Side-chain edits in a minibinder against a bacterial FAS1 domain-containing protein

The site on this bacterial FAS1 domain-containing protein is built mostly from loops and strands, where small nonpolar side chains lie among exposed backbone groups and a few charges. A helical binder, here 85 residues long, must cover the nonpolar surface without leaving buried polar groups unpaired. All structures and effects on binding described here are computed, not measured.

Target sequence: MKKMLLCTTLLFTGVAFAGGGSSMPMGNTIAAIVSNDPNFSTLLAAVKAAGLVETLSSPGPFTVFAPTNAAFAKIPQADLNALLNDPAALKSVLLYHVVPGKVTASQVTGLTSATTVNGADLNISTSGGMVMINDATVTKADIMASNGVIHVIDTVLMP

Starting binder sequence: SESEEERLLREEKNRRILREGKRRLRRFMRENPDADWEAFYRFLRRLIKYFRREEGEEDPDFFFFFMAEMWRLYERLAEERAAAQ

Backbone model:
């Protein structure tokens, strides 16, 4: 599939083909947003190590609670390194950040819990007008992507 | 490693779970004509926990797919309900 993509896209778009730009998913997927923002460079590395790039590029829809580099910095370095060297555990942790559907901030505030793709639940609350996911604060909400929604959090979610 | 026979049995179980999940969601929507998005979400959460516990399904790639399919079915049924009003 990937090795065919370059040839076929060029052939049937403009060339051929036509609709080159608009027939491609324009790079606003969750994966693209994470890839293009340096504040998510650790998250991107983790997603790659867990083999989830294609999953986060899929049509969805799904919602990601995306920890920043500062959020990852709160994890002791030895624990983070151990996690990055265990792809199965890393995948489980990363999928704990993923909820099915396109769940906006206003919809999140109507929930007390959410079930993640990991299968475990997130606890949802509000404090001082801020949305809390377990112990994490949502610092920026409703980053809309073509395949879902990103909410930025200040703490990595651990099951 | 998983044998071909084990893979086929797992795939058949996963197809059965998907069929049963869709059947239960259609029933939920029929029996709960006033259900909003929040009620659907609580139902989906219970359904996922049921299949993990009762069927022993732990495959996260399957559950990613299952959740997406259930979400898409819910949206279609909700649109059909709105169009019938």
């Amino acid at each position: 599939m990937k090795k065919m993509l370059l040839c076929t896209t060029l052939l049937f778009t403009g060339v051929a083909f036509a609709g080159g730009g608009s027939s491609m998913p324009m790079g606003n997927t969750i994966a693209a947003i994470v890839s293009n923002d340096p504040n998510f460079s650790t998250l991107l590395a983790a997603v790659k190590a867990a083999g989830l790039v294609e999953t986060l590029s899929s049509p969805g829809p799904f919602t990601v609670f995306a920890p920043t580099n500062a959020a990852f910095a709160k994890i002791p370095q030895a624990d983070l390194n151990a996690l990055l060297n265990d792809p199965a555990a890393l995948k489980s942790v990363l999928l704990y950040h993923v909820v099915p559907g396109k769940v906006t901030a206003s919809q999140v505030t109507g929930l007390t819990s959410a079930t993640t793709v990991n299968g475990a639940d997130l606890n949802i609350s509000t404090s001082g007008g801020m949305v809390m996911i377990n112990d994490a604060t949502v610092t920026k909400a409703d980053i809309m992507a073509s395949n879902g929604v990103i909410h930025v959090i200040d703490t990595v979610l651990m099951p | 490693s998983e044998s071909e026979e084990e893979r086929l049995l797992r795939e058949e179980k996963n197809r059965r779970i998907l069929r049963e999940g869709k059947r239960r969601l259609r029933r939920f929507m029929r029996e709960n004509p006033d259900a909003d998005w929040e009620a659907f979400y609580r139902f989906l959460r219970r359904l996922i926990k049921y299949f993990r516990r009762e069927e022993g399904e732990e495959d996260p790639d399957f559950f990613f797919f299952f959740m997406a399919e259930m979400w898409r079915l819910y949206e279609r049924l909700a649109e059909e309900r709105a169009a019938a009003q």

Each candidate is made from, and compared with, the current lead, which is initially the starting binder. Edits always refer to binder residues.

Candidate 1. W71N replaces a helix 3 tryptophan that rests on target P61, P100 and G101. Predicted binding is weaker, and the edit is dropped. The model cannot place this binder reliably, possibly because a small amide is a poor substitute for a broad ring against proline and glycine.

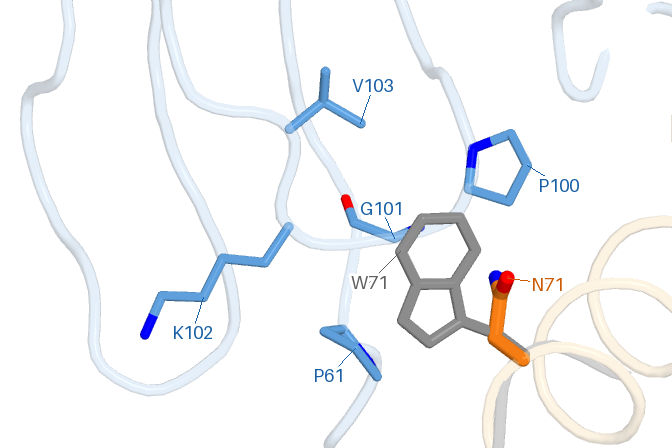
W71N laid onto the earlier pose near target P61, P100 and G101, with the old side chain gray, the new one orange and target residues blue. Here and below, any dashes link polar atoms that lie close in one sampled model; only those that persist from model to model count as bonds in the text.

Candidate 2. F64L changes a helix 3 phenylalanine lying against target T55, F62 and V117. The candidate is expected to be a stronger binder and becomes the current lead. Leucine keeps those partners in a shifted pose, and binder P60 reaches target L95. A smaller side chain may let the helix settle more comfortably.

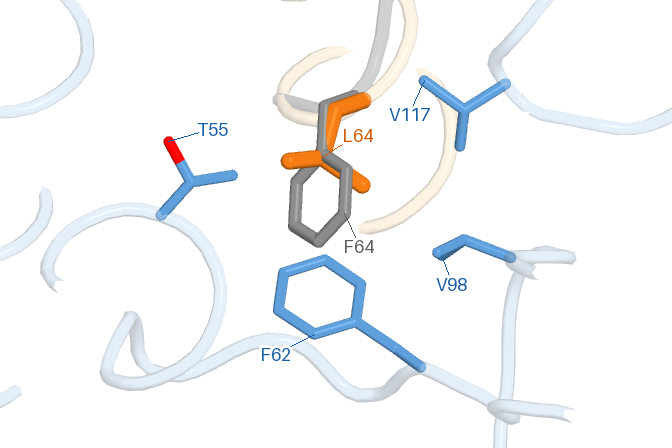
F64L near target T55, F62 and V117, with the old binder laid onto the new pose.

Candidate 3. E38Q/F63L alters a helix 2 glutamate that touches target G110 and a helix 3 phenylalanine with no lasting target contact. Predicted binding is stronger, and both edits are carried forward. Q38 hydrogen-bonds to the G110 backbone, while L63 grazes target V117. As the pose shifts, binder Y41 gains a hydrogen bond to the target P100 backbone and binder R45 loses one to target T115. The new backbone bonds may help, but neither edit can be credited alone.

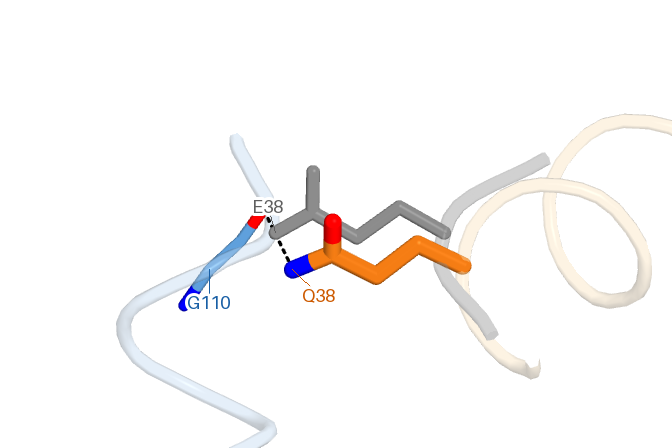
E38Q beside target G110.

Candidate 4. W71L puts leucine in place of the tryptophan now covering target P61 and G101. By the model, this candidate is far less likely to bind, and it is set aside. No dependable pose emerges. Since asparagine also fares poorly, the position probably needs the flat indole surface, beyond nonpolar character alone.

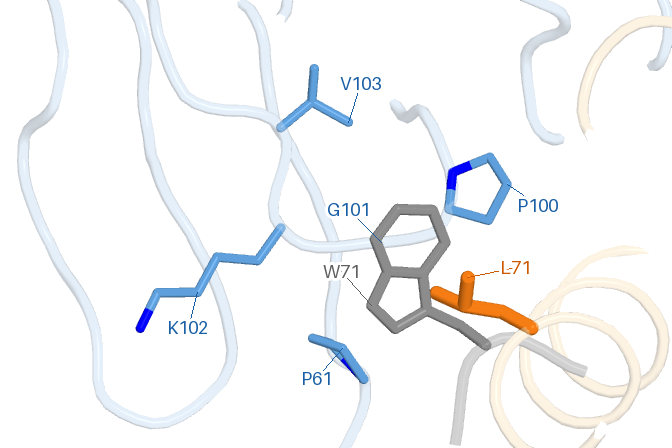
W71L near target P61, P100 and G101.

Candidate 5. D61S/M67W changes a loop aspartate that brushes target K91 and a helix 3 methionine seated on target P100 and V117. Predicted binding is much weaker, so the current lead stands. The binder has no well-defined placement. Tryptophan may overfill the methionine's space, although the serine could also contribute.

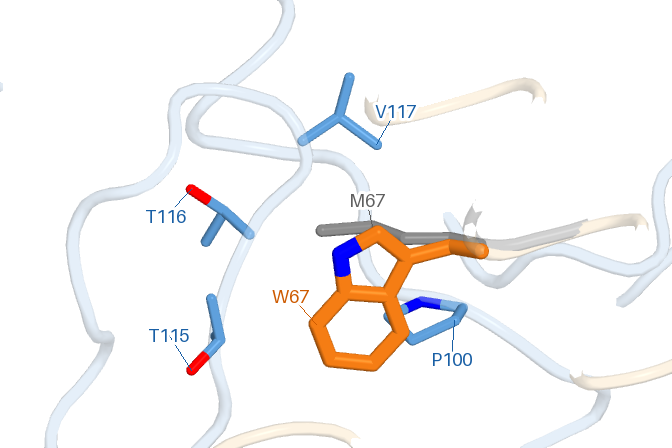
M67W laid onto the earlier pose near target P100, T115 and V117.

Candidate 6. W37L replaces a helix 2 tryptophan contacting target Q107 and L111. The result is expected to be a much stronger binder and becomes the current lead. L37 meets target V103 and L111, and the pose shifts. Binder Q38 trades its bond to target G110 for packing on L111 and hydrogen bonds to the backbone and side chain of target T112. Removing the bulky ring plausibly allows this fit, outweighing the loss of binder K49's salt bridge to target D121 and binder P60's contact with target L95.

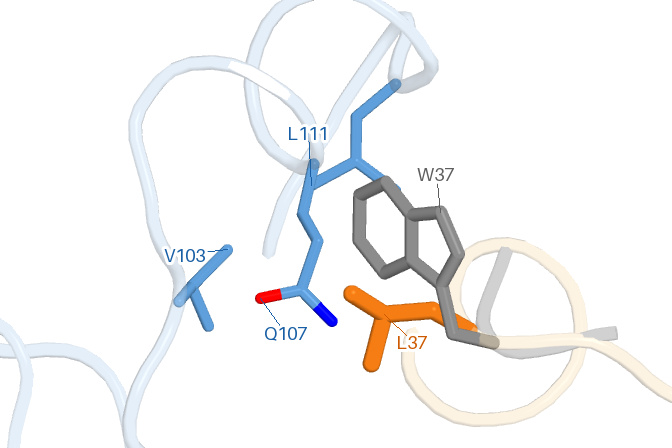
W37L near target V103, Q107 and L111, with the old binder laid onto the new pose.

Candidate 7. R45Y exchanges a helix 2 arginine that forms a salt bridge with target D121. Predicted binding is about the same, and arginine stays. Tyrosine lies against target T115 and D121, suggesting that the charge pair is dispensable or that packing compensates for it.

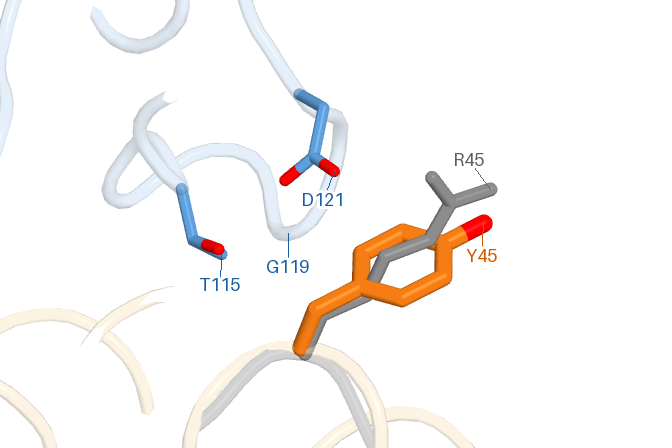
R45Y near target T115, G119 and D121.

Candidate 8. E11W/F62L edits binder positions in helices 1 and 3, neither in regular contact with the target. The model finds binding about as likely, and neither edit is kept. W11 skims target M1 and L5, L62 skims target F12, and binder D61 gains a hydrogen bond to target T55. These additions seem too peripheral to matter.

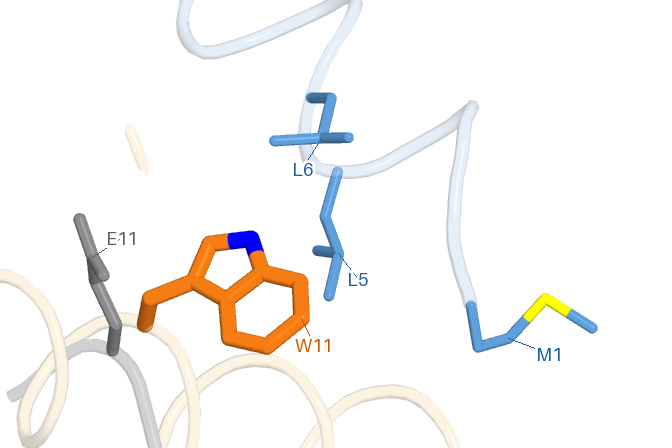
E11W near target M1, L5 and L6.

Candidate 9. D61F removes the loop aspartate, which in the current lead forms a salt bridge with target K91. Predicted binding hardly moves, and the edit is not adopted. The ring only grazes target T55, while binder I48 picks up target G119. The salt bridge may be worth little, as is common for charge pairs exposed to water.

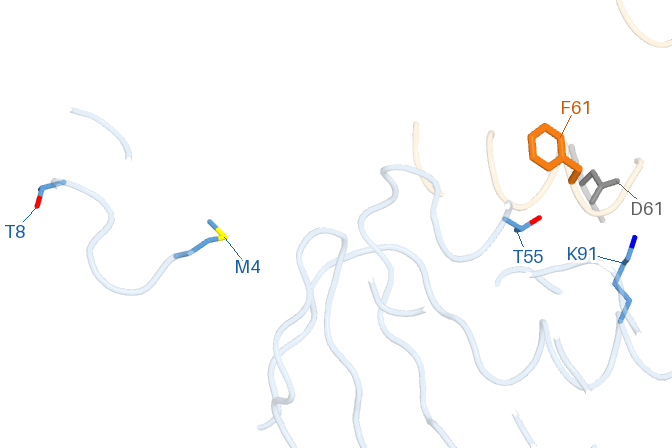
D61F near target T55 and K91.

Candidate 10. D61W substitutes a larger ring for the same partner of target K91. The candidate is expected to bind about equally well, leaving the current lead in place. Tryptophan rests on target T55, apparently exchanging one modest contact for another.

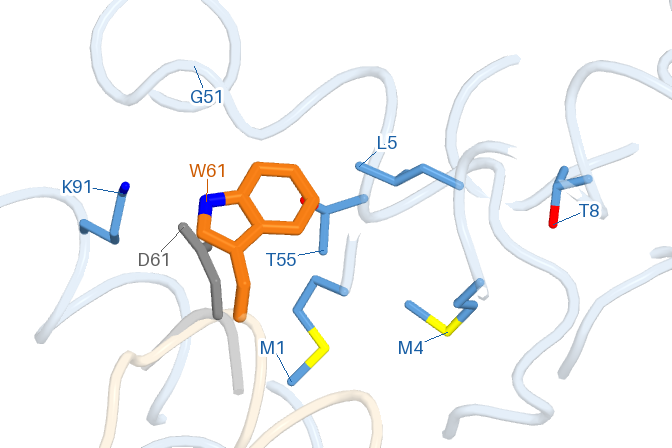
D61W near target G51, T55 and K91.

Candidate 11. L63W/L64H changes adjacent helix 3 leucines, the first just reaching target V117 and the second covering target T55, F62 and V117. Predicted binding is essentially unchanged, and both leucines remain. In a shifted pose, W63 has no persistent partner and H64 keeps its predecessor's contacts. This patch seems to tolerate a small polar ring, though opposing effects of the edits cannot be excluded.

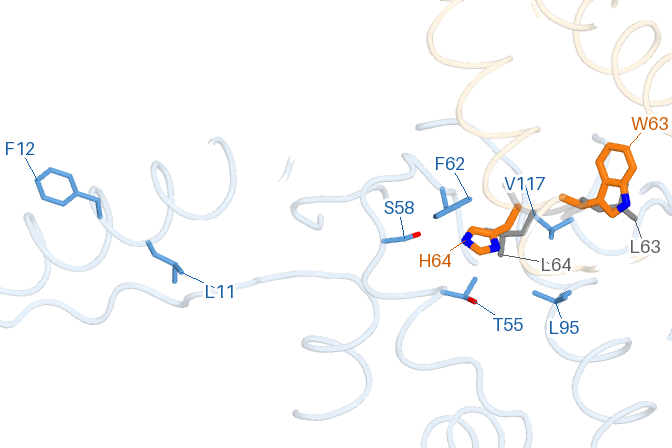
L63W/L64H near target T55, F62, L95 and V117.

Candidate 12. L37R introduces a charge where leucine touches target V103 and L111. By the model, binding is about as likely as before, and leucine is retained. Arginine keeps both contacts and adds target Q107. Its flexible hydrocarbon stem probably stands in for leucine, suggesting that tryptophan's drawback here is rigid bulk.

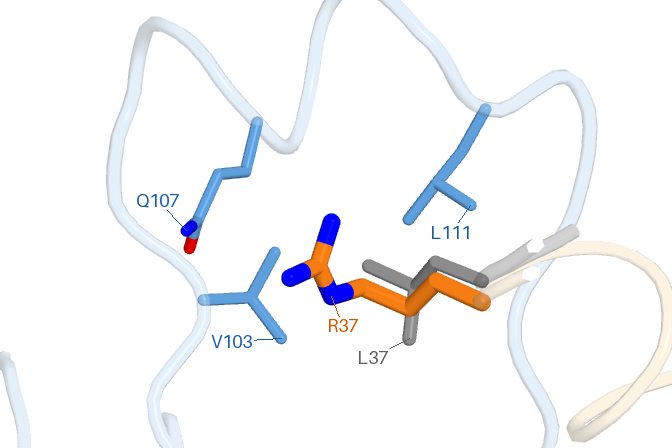
L37R near target V103, Q107 and L111.

Candidate 13. F65A trims a helix 3 phenylalanine that has no stable target partner. Predicted binding holds level, and the edit is not kept. Alanine likewise makes no lasting contact, consistent with a position outside the interface.

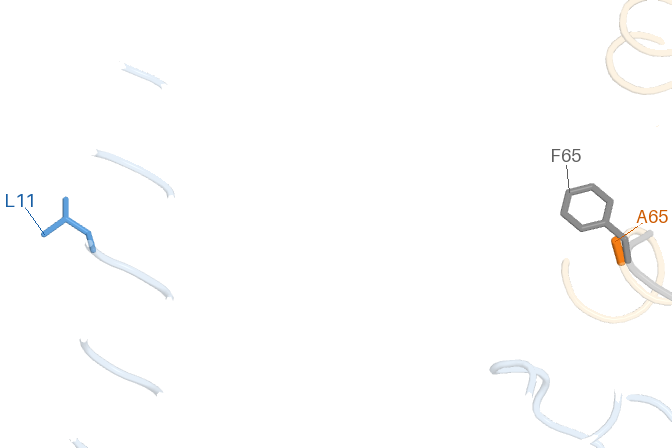
F65A with target L11.

Candidate 14. S1Y/Y41S changes the binder's first residue, which has no steady target contact, and a helix 2 tyrosine. That tyrosine lies against target P100, L111, A114 and T115 and hydrogen-bonds to the P100 backbone. The candidate is expected to be a far weaker binder and is discarded. Y1 finds no partner, while S41 hydrogen-bonds to T115 but loses the ring's packing and the P100 bond. The pose shifts, separating binder A68 from target F62. Loss of Y41 is the likelier cause, although this pair does not isolate it.

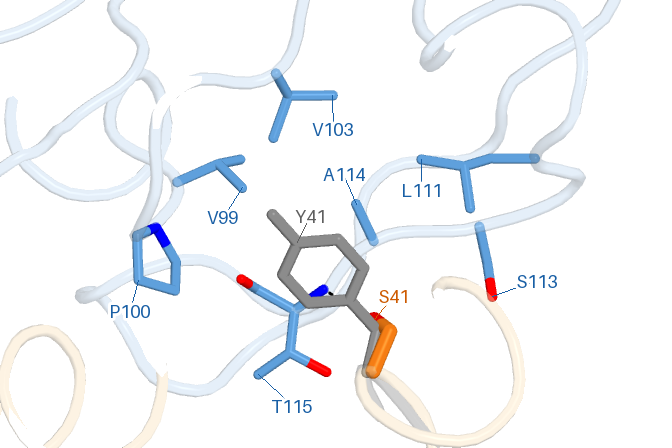
Y41S near target P100, L111, A114 and T115.

Candidate 15. Y41W alone replaces that tyrosine, with its bond to target P100 and its surrounding packing. Predicted binding is much weaker, so tyrosine stays. Tryptophan touches target V99, V103, L111, S113, A114 and T115 and keeps the main-chain bond to T115, but no longer engages P100. Broad packing apparently cannot replace a well-fitted ring with a suitably placed hydroxyl.

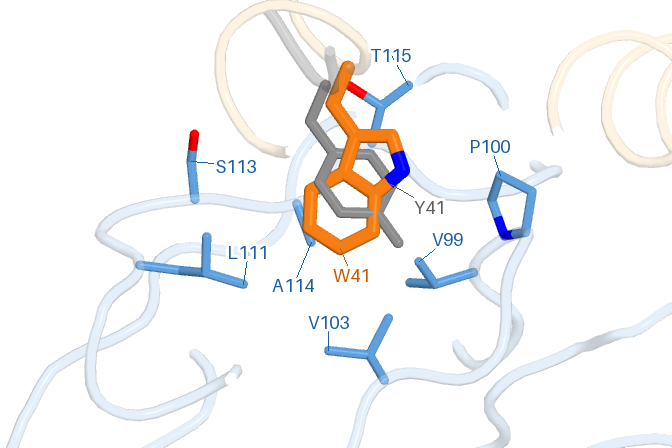
Y41W near target V99, P100, V103, L111 and T115.

Candidate 16. L64P/A78M alters the leucine on target T55, F62 and V117 and a later helix 3 alanine without a regular target partner. The model rates this candidate more likely to bind, and it becomes the current lead. P64 keeps those contacts and adds target L95, while M78 stays unengaged. Binder L44, I48 and L63 gain target T115, G119 and N118, respectively, and binder L37 loses target V103. Proline is often tolerated near a helix's start and may seat this end more snugly, but its effect is not separated from that of A78M.

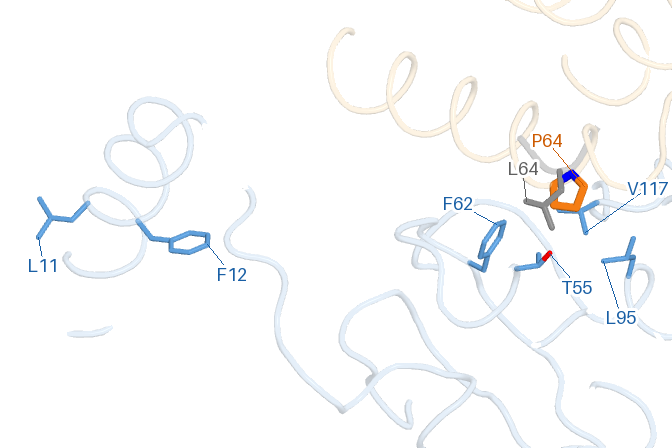
L64P near target T55, F62, L95 and V117.

Candidate 17. R45N/M67I replaces the arginine resting on target D121 and the methionine spanning target P100, T115 and V117. Predicted binding is weaker, and both edits are dropped. N45 hydrogen-bonds to D121, but I67 no longer reaches T115, and binder P64 loses V117. Shorter, branched isoleucine may fit less well than flexible methionine, though R45N could share responsibility.

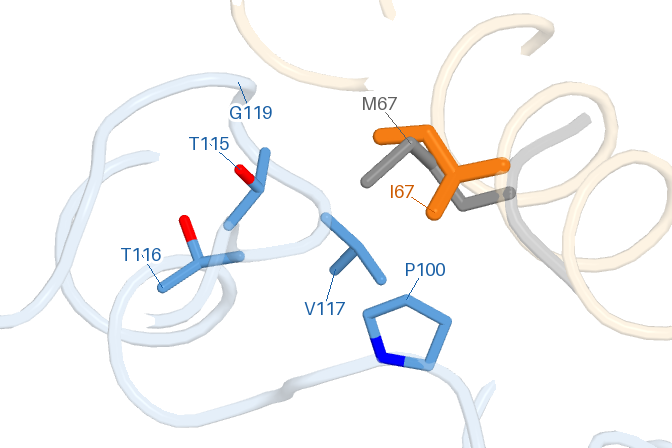
M67I near target P100, T115 and V117.

The best design overall is candidate 16, which carries W37L/E38Q/F63L/F64P/A78M relative to the start. It is expected to be a much stronger binder than the starting design, and its interface is modelled with confidence.

Final binder sequence: SESEEERLLREEKNRRILREGKRRLRRFMRENPDADLQAFYRFLRRLIKYFRREEGEEDPDFLPFFMAEMWRLYERLMEERAAAQ

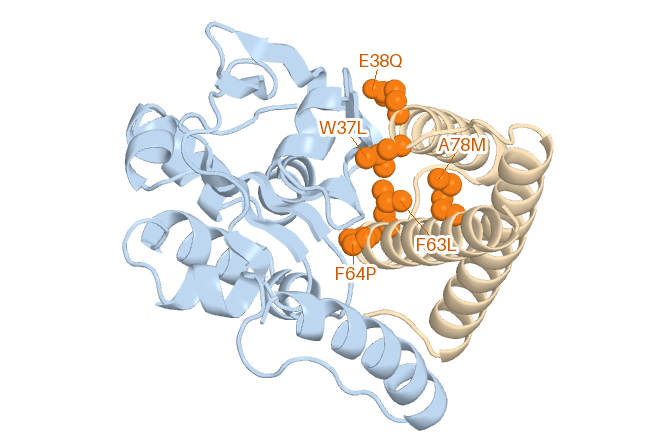
The final complex, with the target pale blue, the binder pale orange and side chains that differ from the start as orange spheres.

The predictions favor a binder whose helices 2 and 3 combine close packing with hydrogen bonds to the target backbone. The clearest anchors are binder Y41, whose ring packs while its hydroxyl reaches target P100, and binder W71, spread over target P61, P100 and G101. Evidence from paired edits also supports flexible methionine at binder position 67 and glutamine at 38, which in the final design hydrogen-bonds to target T112 and S113.

Around these anchors, the model prefers leucine or arginine to tryptophan at binder position 37, and a compact residue such as leucine or proline to phenylalanine at 64. Aromatic replacements for the charges at binder positions 45 and 61 bring no predicted gain, nor do the peripheral edits at 11, 62 and 65. The predictions argue against shrinking W71, replacing Y41 even with a larger ring and, less certainly, placing a bulky or branched side chain at 67.